# A minibinder against a Bacillales DUF4272 protein

The starting design is a 73-residue minibinder with an N-terminal loop and two helices joined by a central loop. Its target is a DUF4272 domain-containing protein from Bacillales. All structures and effects on binding described here come from computation, not experiment.

Target: MKSTKNRKKKSEKILKTLKVPINKHLPLTENEEEVSLRTKEEIINRIISLAIVSAKAMEAPPEKIDEFIERYNANELFTEEEQKFLMKKHLNQNELIQYSWKLECIWLLLWSVNLIPDIDVPADTCNAEYVFETVFLHSKQELLDKSTLKPTSDILDSLDFIYRAHWAVREAQINHLEVPSSLDEGVVYERHYTLNWLVNYMDQEWEEISTDT

Starting design: MRSSRRTKSGLSAAERLKARLRSFIEHWEKILSGEADYPVSPFFYDPDGDDEEIREVALEQIARLRERLAEFD

The predicted pose of the binder on its target:
């Protein structure tokens, strides 16, 4: 099947339009038969978990955090690291930055289940208020009922693109050059991280995801 | 000095968080001034909430967000 070669060409064409450097020697990404996507329920559970931790990072009132945890029965959904963050009363700057950036993960996941219509070039951060509205105005069952997993090919197109874009970001960083102006390095990282989790890259769980380029 | 890392947009990761916090403050300020209609924040369920309750929440949130912003200086 030639779909992975065509996917690479499609990604490289978009990168050229964005004036992003291309490494033609990067390998082909995995095809549809080589990946196993997370289920819709796993994705919705991850969205809910990330929405609660990022809401805390964005100063949601503590009583609302407790209310969301109860509403979604979310205590069993958090990773060990997320549980530690939720239990802390005094958050350091790095933790606030880390968990606020999870909004970019949620944005990608909402797209992957058709709860938002389109995902843009990773040039800017998402609208946090819109993310929180999309999640917290609905029950878990309503989110499940409204969502539909995207075709694997769409997810792999996005993964192939972000993989090649992330190489360009890292190349600029390694060489002490400016990241291409069409890309936000944090958004690229968070989308790559999330897409690797979504395709079960190397059977890694959320806190263990690698983004090798 | 990981928080000073820059993107091509010229903003570090810390500066991006500060921008988001300011956006929330501005949203609440628009609610207080009457420039925006309720609801402003998904942390509150009732878009028809009492005006005094909404005002109290907005003032509290602005104060919390400003305190957090000051911690990055």
């Amino acid at each position: 099947m030639k779909s992975t070669k065509n996917r690479k060409k499609k990604s490289e064409k978009i990168l050229k339009t964005l004036k992003v450097p291309i490494n033609k020697h990067l390998p082909l990404t995995e095809n549809e038969e080589e990946v196993s996507l997370r289920t819709k329920e796993e994705i919705i559970n991850r969205i809910i978990s990330l929405a609660i931790v990022s809401a805390k990072a964005m100063e949601a009132p503590p009583e609302k955090i407790d209310e969301f945890i109860e509403r979604y029965n979310a205590n069993e959904l958090f990773t060990e690291e997320e549980q530690k963050f939720l239990m802390k009363k005094h958050l350091n700057q790095n933790e606030l930055i880390q968990y606020s950036w999870k909004l970019e993960c949620i944005w990608l996941l909402l797209w992957s289940v058709n709860l938002i219509p389109d995902i843009d070039v990773p040039a800017d951060t998402c609208n946090a208020e819109y993310v929180f509205e999309t999640v917290f105005l609905h029950s878990k069952q309503e989110l499940l009922d409204k969502s539909t997993l995207k075709p694997t090919s769409d997810i792999l197109d996005s993964l192939d693109f972000i993989y090649r874009a992330h190489w360009a970001v890292r190349e600029a960083q390694i060489n002490h050059l400016e990241v291409p102006s069409s890309l936000d390095e944090g958004v690229v990282y968070e989308r790559h991280y999330t897409l690797n989790w979504l395709v079960n890259y190397m059977d890694q769980e959320w806190e263990e995801i690698s983004t090798d380029t | 000095m990981r928080s000073s890392r820059r993107t091509k947009s010229g903003l570090s990761a810390a500066e991006r968080l500060k921008a988001r916090l300011r956006s929330f403050i501005e949203h609440w300020e628009k609610i207080l001034s009457g420039e925006a209609d309720y609801p402003v924040s998904p942390f509150f369920y009732d878009p028809d909430g009492d005006d005094e309750e909404i005002r109290e929440v907005a003032l509290e949130q602005i104060a919390r967000l400003r305190e957090r912003l000051a911690e990055f200086d």

On the binder's helix 1, L17 lies against target L96 and I97, R20 forms a salt bridge with target E104, and F24 rests on target M58 and F132. From the central loop, F43 reaches a hydrophobic patch around target F68, F132 and F136. Helix 2 pairs R68 with target E59.

Every mutation is in the binder. Each mutant is compared with its parent, the best design up to that point.

## Helix 1 and the N-terminal loop

Mutant 1 combines K8→H, L17→T and R64→F. Loop residue K8 has no stable contact, L17 covers target L96 and I97, and R64 on helix 2 grazes target E59, A60 and P62. In predicted binding, this variant is impaired, and the parent stays. It cannot be placed reliably on the target. A small, polar threonine may cover the hydrophobic pair poorly, though any of the three mutations could be responsible.

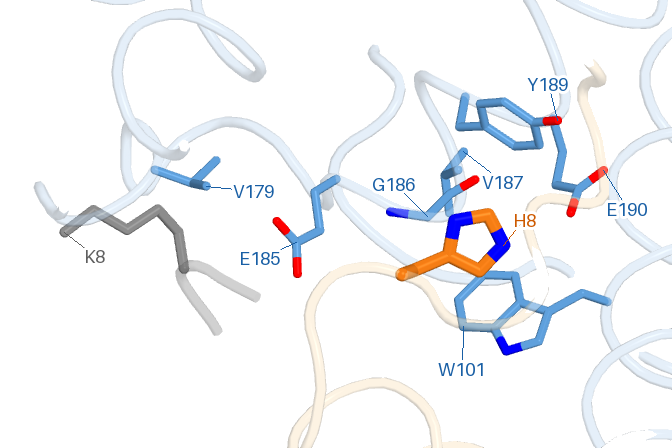
K8→H near target W101, E185 and Y189, with the mutant overlaid on the parent's pose; old side chains are gray, new ones orange and target residues blue. Here and below, any dashes link polar atoms that lie close in one sampled model; a bond that most other predictions lack is treated as absent in the text.

Mutant 2 changes helix 1 with A14→M, R16→Q and L21→I. A14 and L21 only brush target I97 and M58, respectively, while R16 lies on target W101 and T125 and forms salt bridges with D124 and D184. The variant is predicted to bind better and becomes the parent. M14 reaches target Q93 and I97, and I21 remains peripheral. Q16 keeps the packing without the salt bridges, so those appear dispensable, but no single mutation can take the credit.

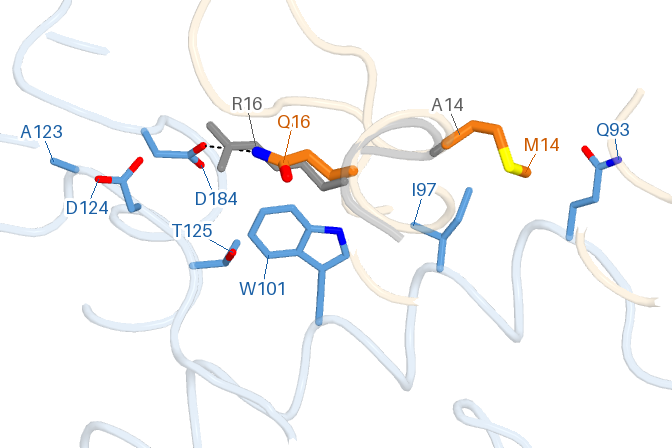
R16→Q and A14→M beside target Q93, I97, W101 and T125.

Mutant 3 carries A13→T, Q16→R and L65→M. A13 skims target I97 and W101, Q16 rests on target W101 and T125, and L65 on helix 2 meets target E59. The computed consequence is that binding worsens sharply, and the set is dropped. No dependable pose emerges. Arginine at 16 was compatible with the starting pose, so suspicion falls more on the β-branched threonine, which suits helices poorly, or on M65.

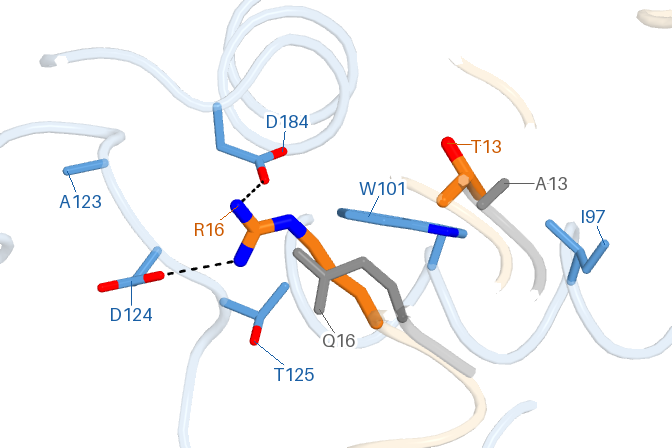
Q16→R and A13→T near target I97, W101, D124 and D184.

Mutant 4 introduces R2→K, K8→G and L17→E. R2 lightly touches target Q98 and Y189. In this parent, K8 forms a salt bridge with target D124 and a backbone hydrogen bond to D184, and L17 still covers target L96 and I97. Edited this way, the binder is expected to bind far less strongly, so the parent stands. The pose is uncertain. Putting a charge against hydrophobic side chains is a plausible cost, as is removing the lysine's salt bridge.

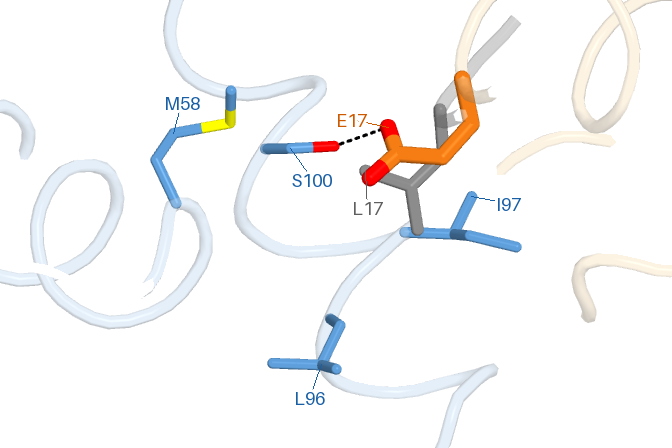
L17→E among target M58, L96, I97 and S100.

## The central loop and helix 2

Mutant 5 brings together R2→N, L17→A and F43→L. R2 is marginal, L17 sits on target L96 and I97, and F43 contacts target A55, A60, F68, F132 and F136. Predicted affinity is greatly reduced, and nothing is kept. With no trustworthy pose, the explanation is tentative: shrinking two hydrophobic side chains at once may leave both patches underfilled.

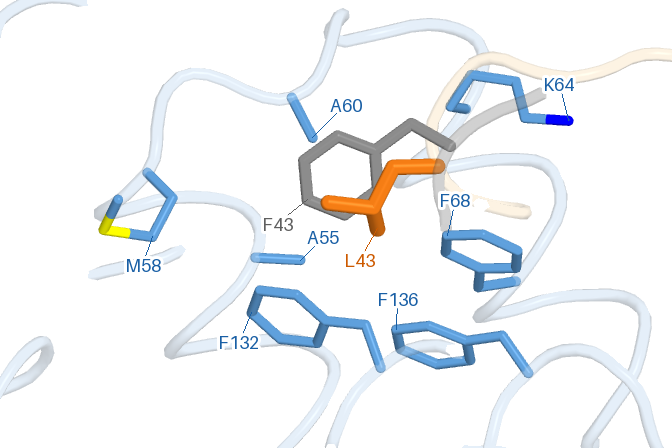
F43→L at the patch containing target A55, F68, F132 and F136.

Mutant 6 pairs R2→M with R68→Y and F72→L on helix 2. R2 has only glancing contacts, R68 leans on target L96 and forms a salt bridge with E59, and F72 lies on target Q93 and L96. The binder bearing these mutations falls far below the parent in the prediction and is set aside. Its placement is unresolved. Tyrosine cannot replace the charge pair and leucine offers less surface than phenylalanine, so either could weaken this helix's hold.

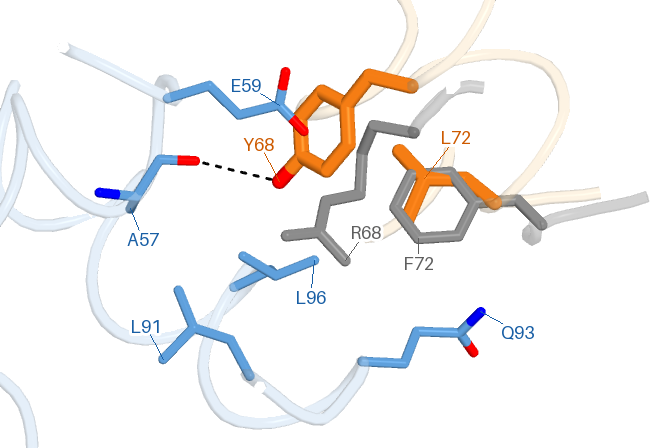
R68→Y and F72→L near target E59, Q93 and L96.

## Around target I97 and W101

Mutant 7 consists of T7→I, A13→T and Q61→A. T7 lies against target W101 and makes a backbone hydrogen bond to E185, A13 grazes target I97 and W101, and Q61 on helix 2 touches target P61. Modelled binding is impaired, and the parent remains. The pose shifts, and none of the new residues holds a stable contact. Binder F43 loses target F68, while binder E60 and R64 pick up target P61 and E59. These gains apparently do not offset the losses.

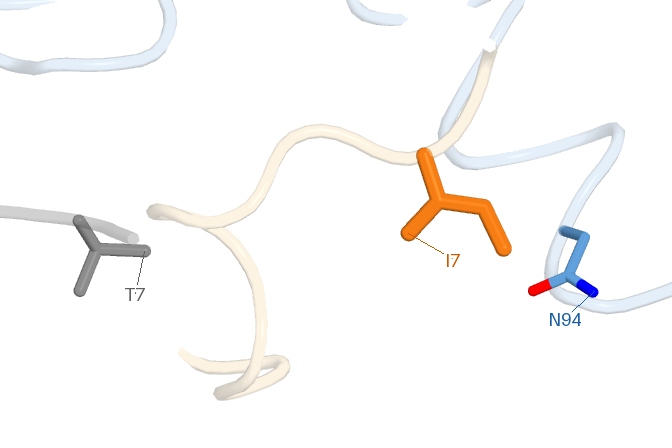
T7→I near target N94, with the parent overlaid on the new pose.

Mutant 8 has M1→R, L17→M and S23→G. M1 brushes target Q98, Y193 and E207, L17 covers target L96 and I97, and S23 is just within reach of target E129. The variant is predicted to bind worse and is discarded. R1 and G23 make no lasting contact. M17 keeps leucine's partners and adds target M58 and S100, but binder M14 loses target Q93. The wider reach may come with a poorer fit, or glycine may destabilize helix 1.

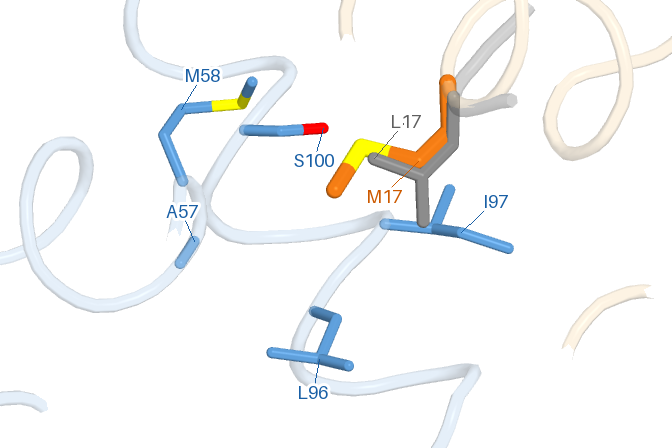
L17→M beside target M58, L96, I97 and S100.

Mutant 9 makes S3→L, R5→E and A13→P. Loop residues S3 and R5 have no stable partners, and A13 sits at the edge of target I97 and W101. With these changes, computed binding improves, and all three carry forward. L3 settles on target I97, P13 packs against target W101 with a backbone hydrogen bond, and E5 stays free. Binder R64 also gains a hydrogen bond to the backbone of target E59. Proline is often tolerated at the start of a helix, and added hydrophobic cover may explain the gain.

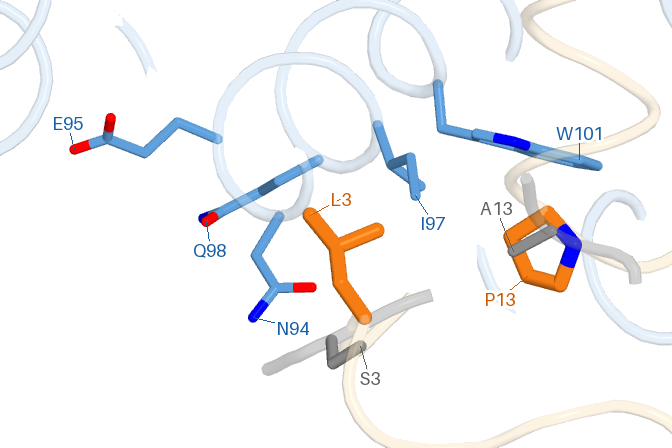
S3→L and A13→P beside target I97 and W101.

## Target E133 and the surface from M58 to I97

Mutant 10 is V40→K alone, at a central-loop position that grazes target E133. With this mutation the binder is expected to bind less strongly, so valine stays. Despite the opposite charges, K40 forms no salt bridge with target E133. The pose shifts, binder P13 and R64 lose their hydrogen bonds, and binder M1 leaves target Y189. Valine may help shape the loop, since the local contacts do not explain the loss.

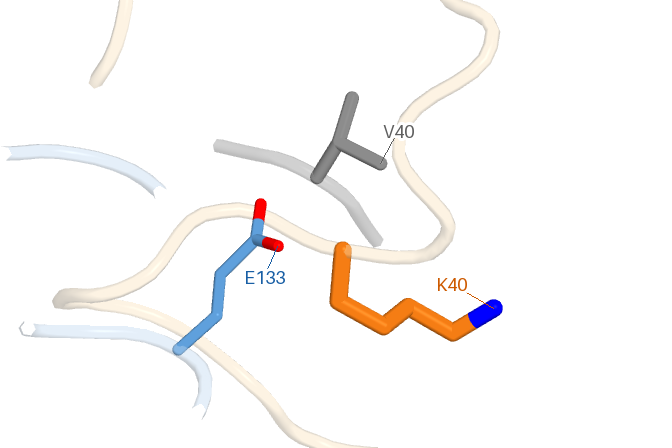
V40→K next to target E133.

Mutant 11 is I21→Y, on helix 1, where isoleucine hardly reaches target M58. Predicted affinity is improved, and this becomes the parent. Y21 lies against target M58 and E59 and hydrogen-bonds to the backbone of A57. Binder F43 also gains target M58, although binder M1 loses target Y189. This gain belongs to one mutation, probably because the ring spans a gap and carries a hydroxyl to the target's backbone.

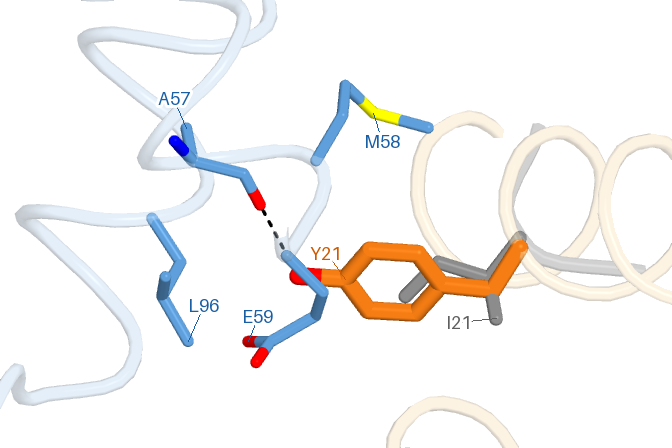
I21→Y beside target A57, M58 and E59.

Mutant 12 is the reversion M14→A, removing a side chain that rests on target I97. The binder bearing it performs much like the parent in the prediction, and M14 is retained. A14 only brushes target I97, binder F72 gains contact there, and binder R64 loses its hydrogen bond to target E59. Methionine seems to add little in this parent, perhaps because F72 can compensate.

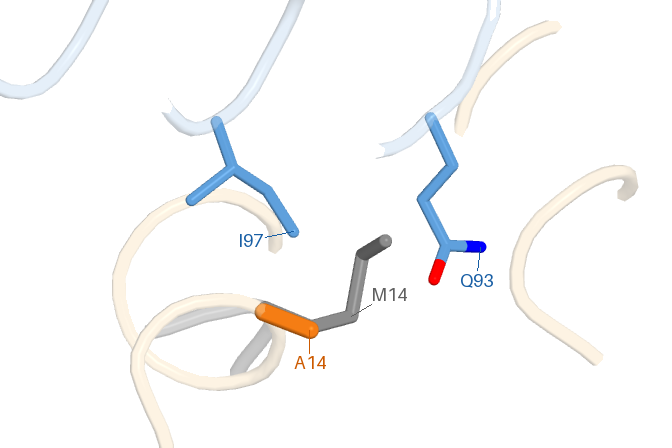
M14→A near target Q93 and I97.

## Around target F132 and P61

Mutant 13 combines T7→N, F43→K and Y45→F. T7 now has no stable contact, F43 fills the patch of target A55, M58, A60, F68, F132 and F136 and makes a backbone hydrogen bond to K64, and Y45 touches target L137. Modelled binding is improved, and the mutant becomes the parent.

The pose shifts, and F45 takes over target A55, A60, F132 and F136. K43 only skims target L137, and N7 skims target D184 and E185. Binder V40 gains target E129 and Y130, and binder S41 makes a backbone hydrogen bond to target E133. Binder P13 loses its hydrogen bond, and binder F44 and Q61 leave target P61. The patch appears to accept a phenylalanine from a different loop position, though the mutations are not separated.

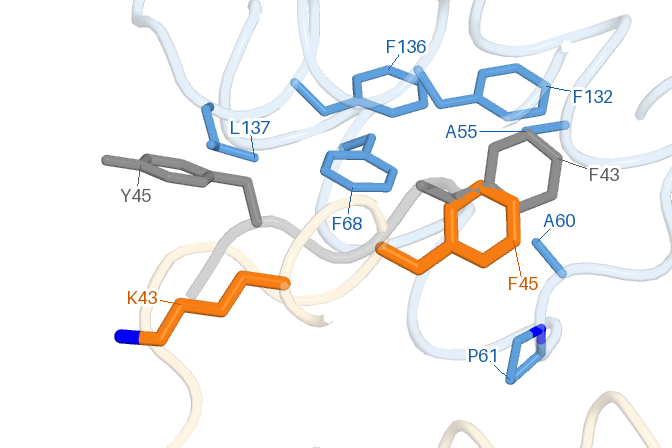
F43→K and Y45→F around target F68, F132, F136 and L137, with the parent overlaid on the new pose.

Mutant 14 carries R2→P, H27→S and V57→F. R2 is free, H27 on helix 1 grazes target E129, and V57 on helix 2 contacts target P61 and K64. The variant is predicted to bind worse, and the parent stands. P2 stays free, and F57 finds no new partners. S27 hydrogen-bonds to target E129, but binder S23 loses its own bond there. Binder F24 loses target A128, and binder Q61 loses its hydrogen bond to target M58. The larger ring may be nudging neighbours out of place.

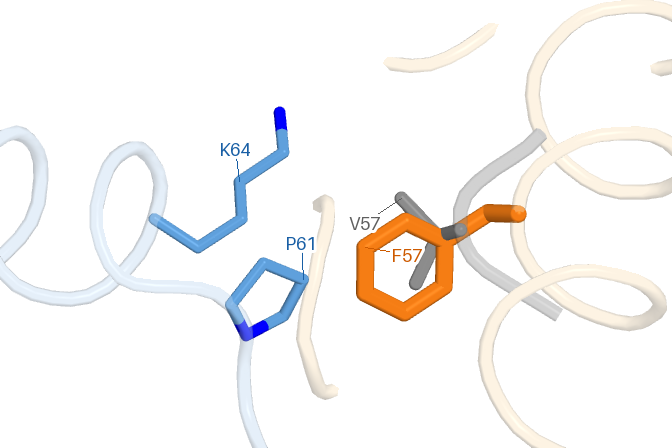
V57→F against target P61 and K64.

Mutant 15 introduces M1→P, S41→L and F44→V. M1 has no stable contact, S41 touches and hydrogen-bonds to target E133, and F44 lies on target E129, F132 and E133. Computed binding holds about level, and the parent is kept. P1 is free, L41 moves to target E129 without the hydrogen bond, and V44 meets target F132, E133 and F136. Binder F45 trades target A55 and F136 for F68, and binder P13 regains its hydrogen bond to target W101. Gains and losses seem to cancel.

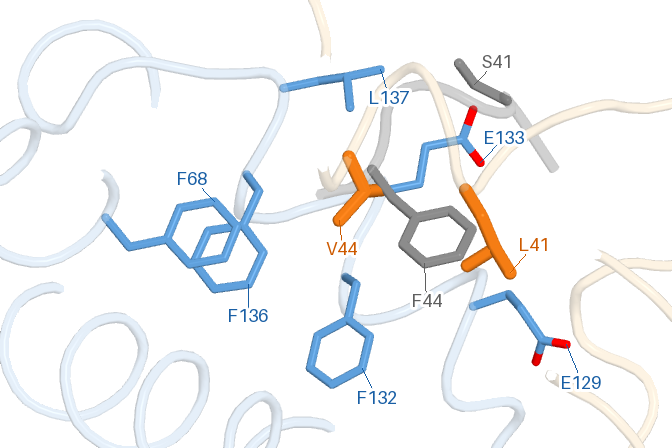
F44→V and S41→L near target E129, F132, E133 and F136.

## What the target wants

The best design is mutant 13, which has a confidently modelled interface and is predicted to bind far better than the start. It carries S3→L, R5→E, T7→N, A13→P, A14→M, R16→Q, L21→Y, F43→K and Y45→F.

Final design: MRLSERNKSGLSPMEQLKARYRSFIEHWEKILSGEADYPVSPKFFDPDGDDEEIREVALEQIARLRERLAEFD

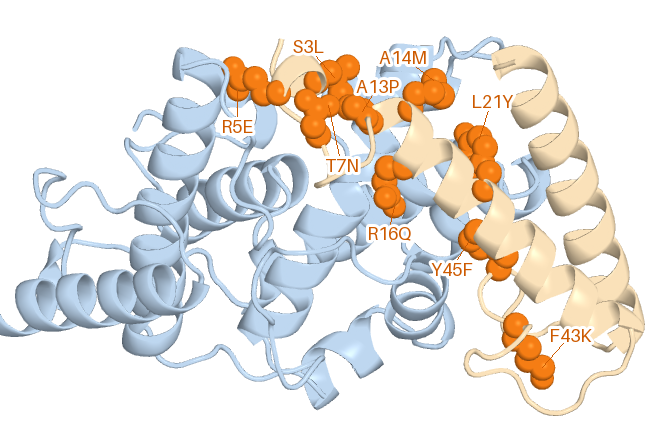
The final complex, with the target pale blue, the binder pale orange and side chains that differ from the start as orange spheres.

On binder helix 1, the predictions favor leucine at 17 against target L96 and I97, and tyrosine at 21 to reach target A57 and M58. Every mutant replacing L17 fares worse, although each has other mutations too. Binder R20, paired with target E104, and F24, on target M58 and F132, are central contacts that remain untested. Proline at 13 and glutamine at 16 arrive in favorable combinations, while 14 accepts methionine or alanine.

In the central loop, the predictions favor a phenylalanine on target A55, A60, F132 and F136, supplied here from binder position 45. Positions 41 and 44 tolerate a joint change to aliphatic residues. On helix 2, they favor keeping an arginine at 68 for target E59 and an aromatic at 72 for target Q93 and L96, though these were only changed together.

The predictions argue against lysine at binder position 40 and, less directly, against threonine at 13, small or charged residues at 17, glycine at 23 and extra bulk at 57. They give no support to adding a positive charge merely because an acidic target residue lies nearby.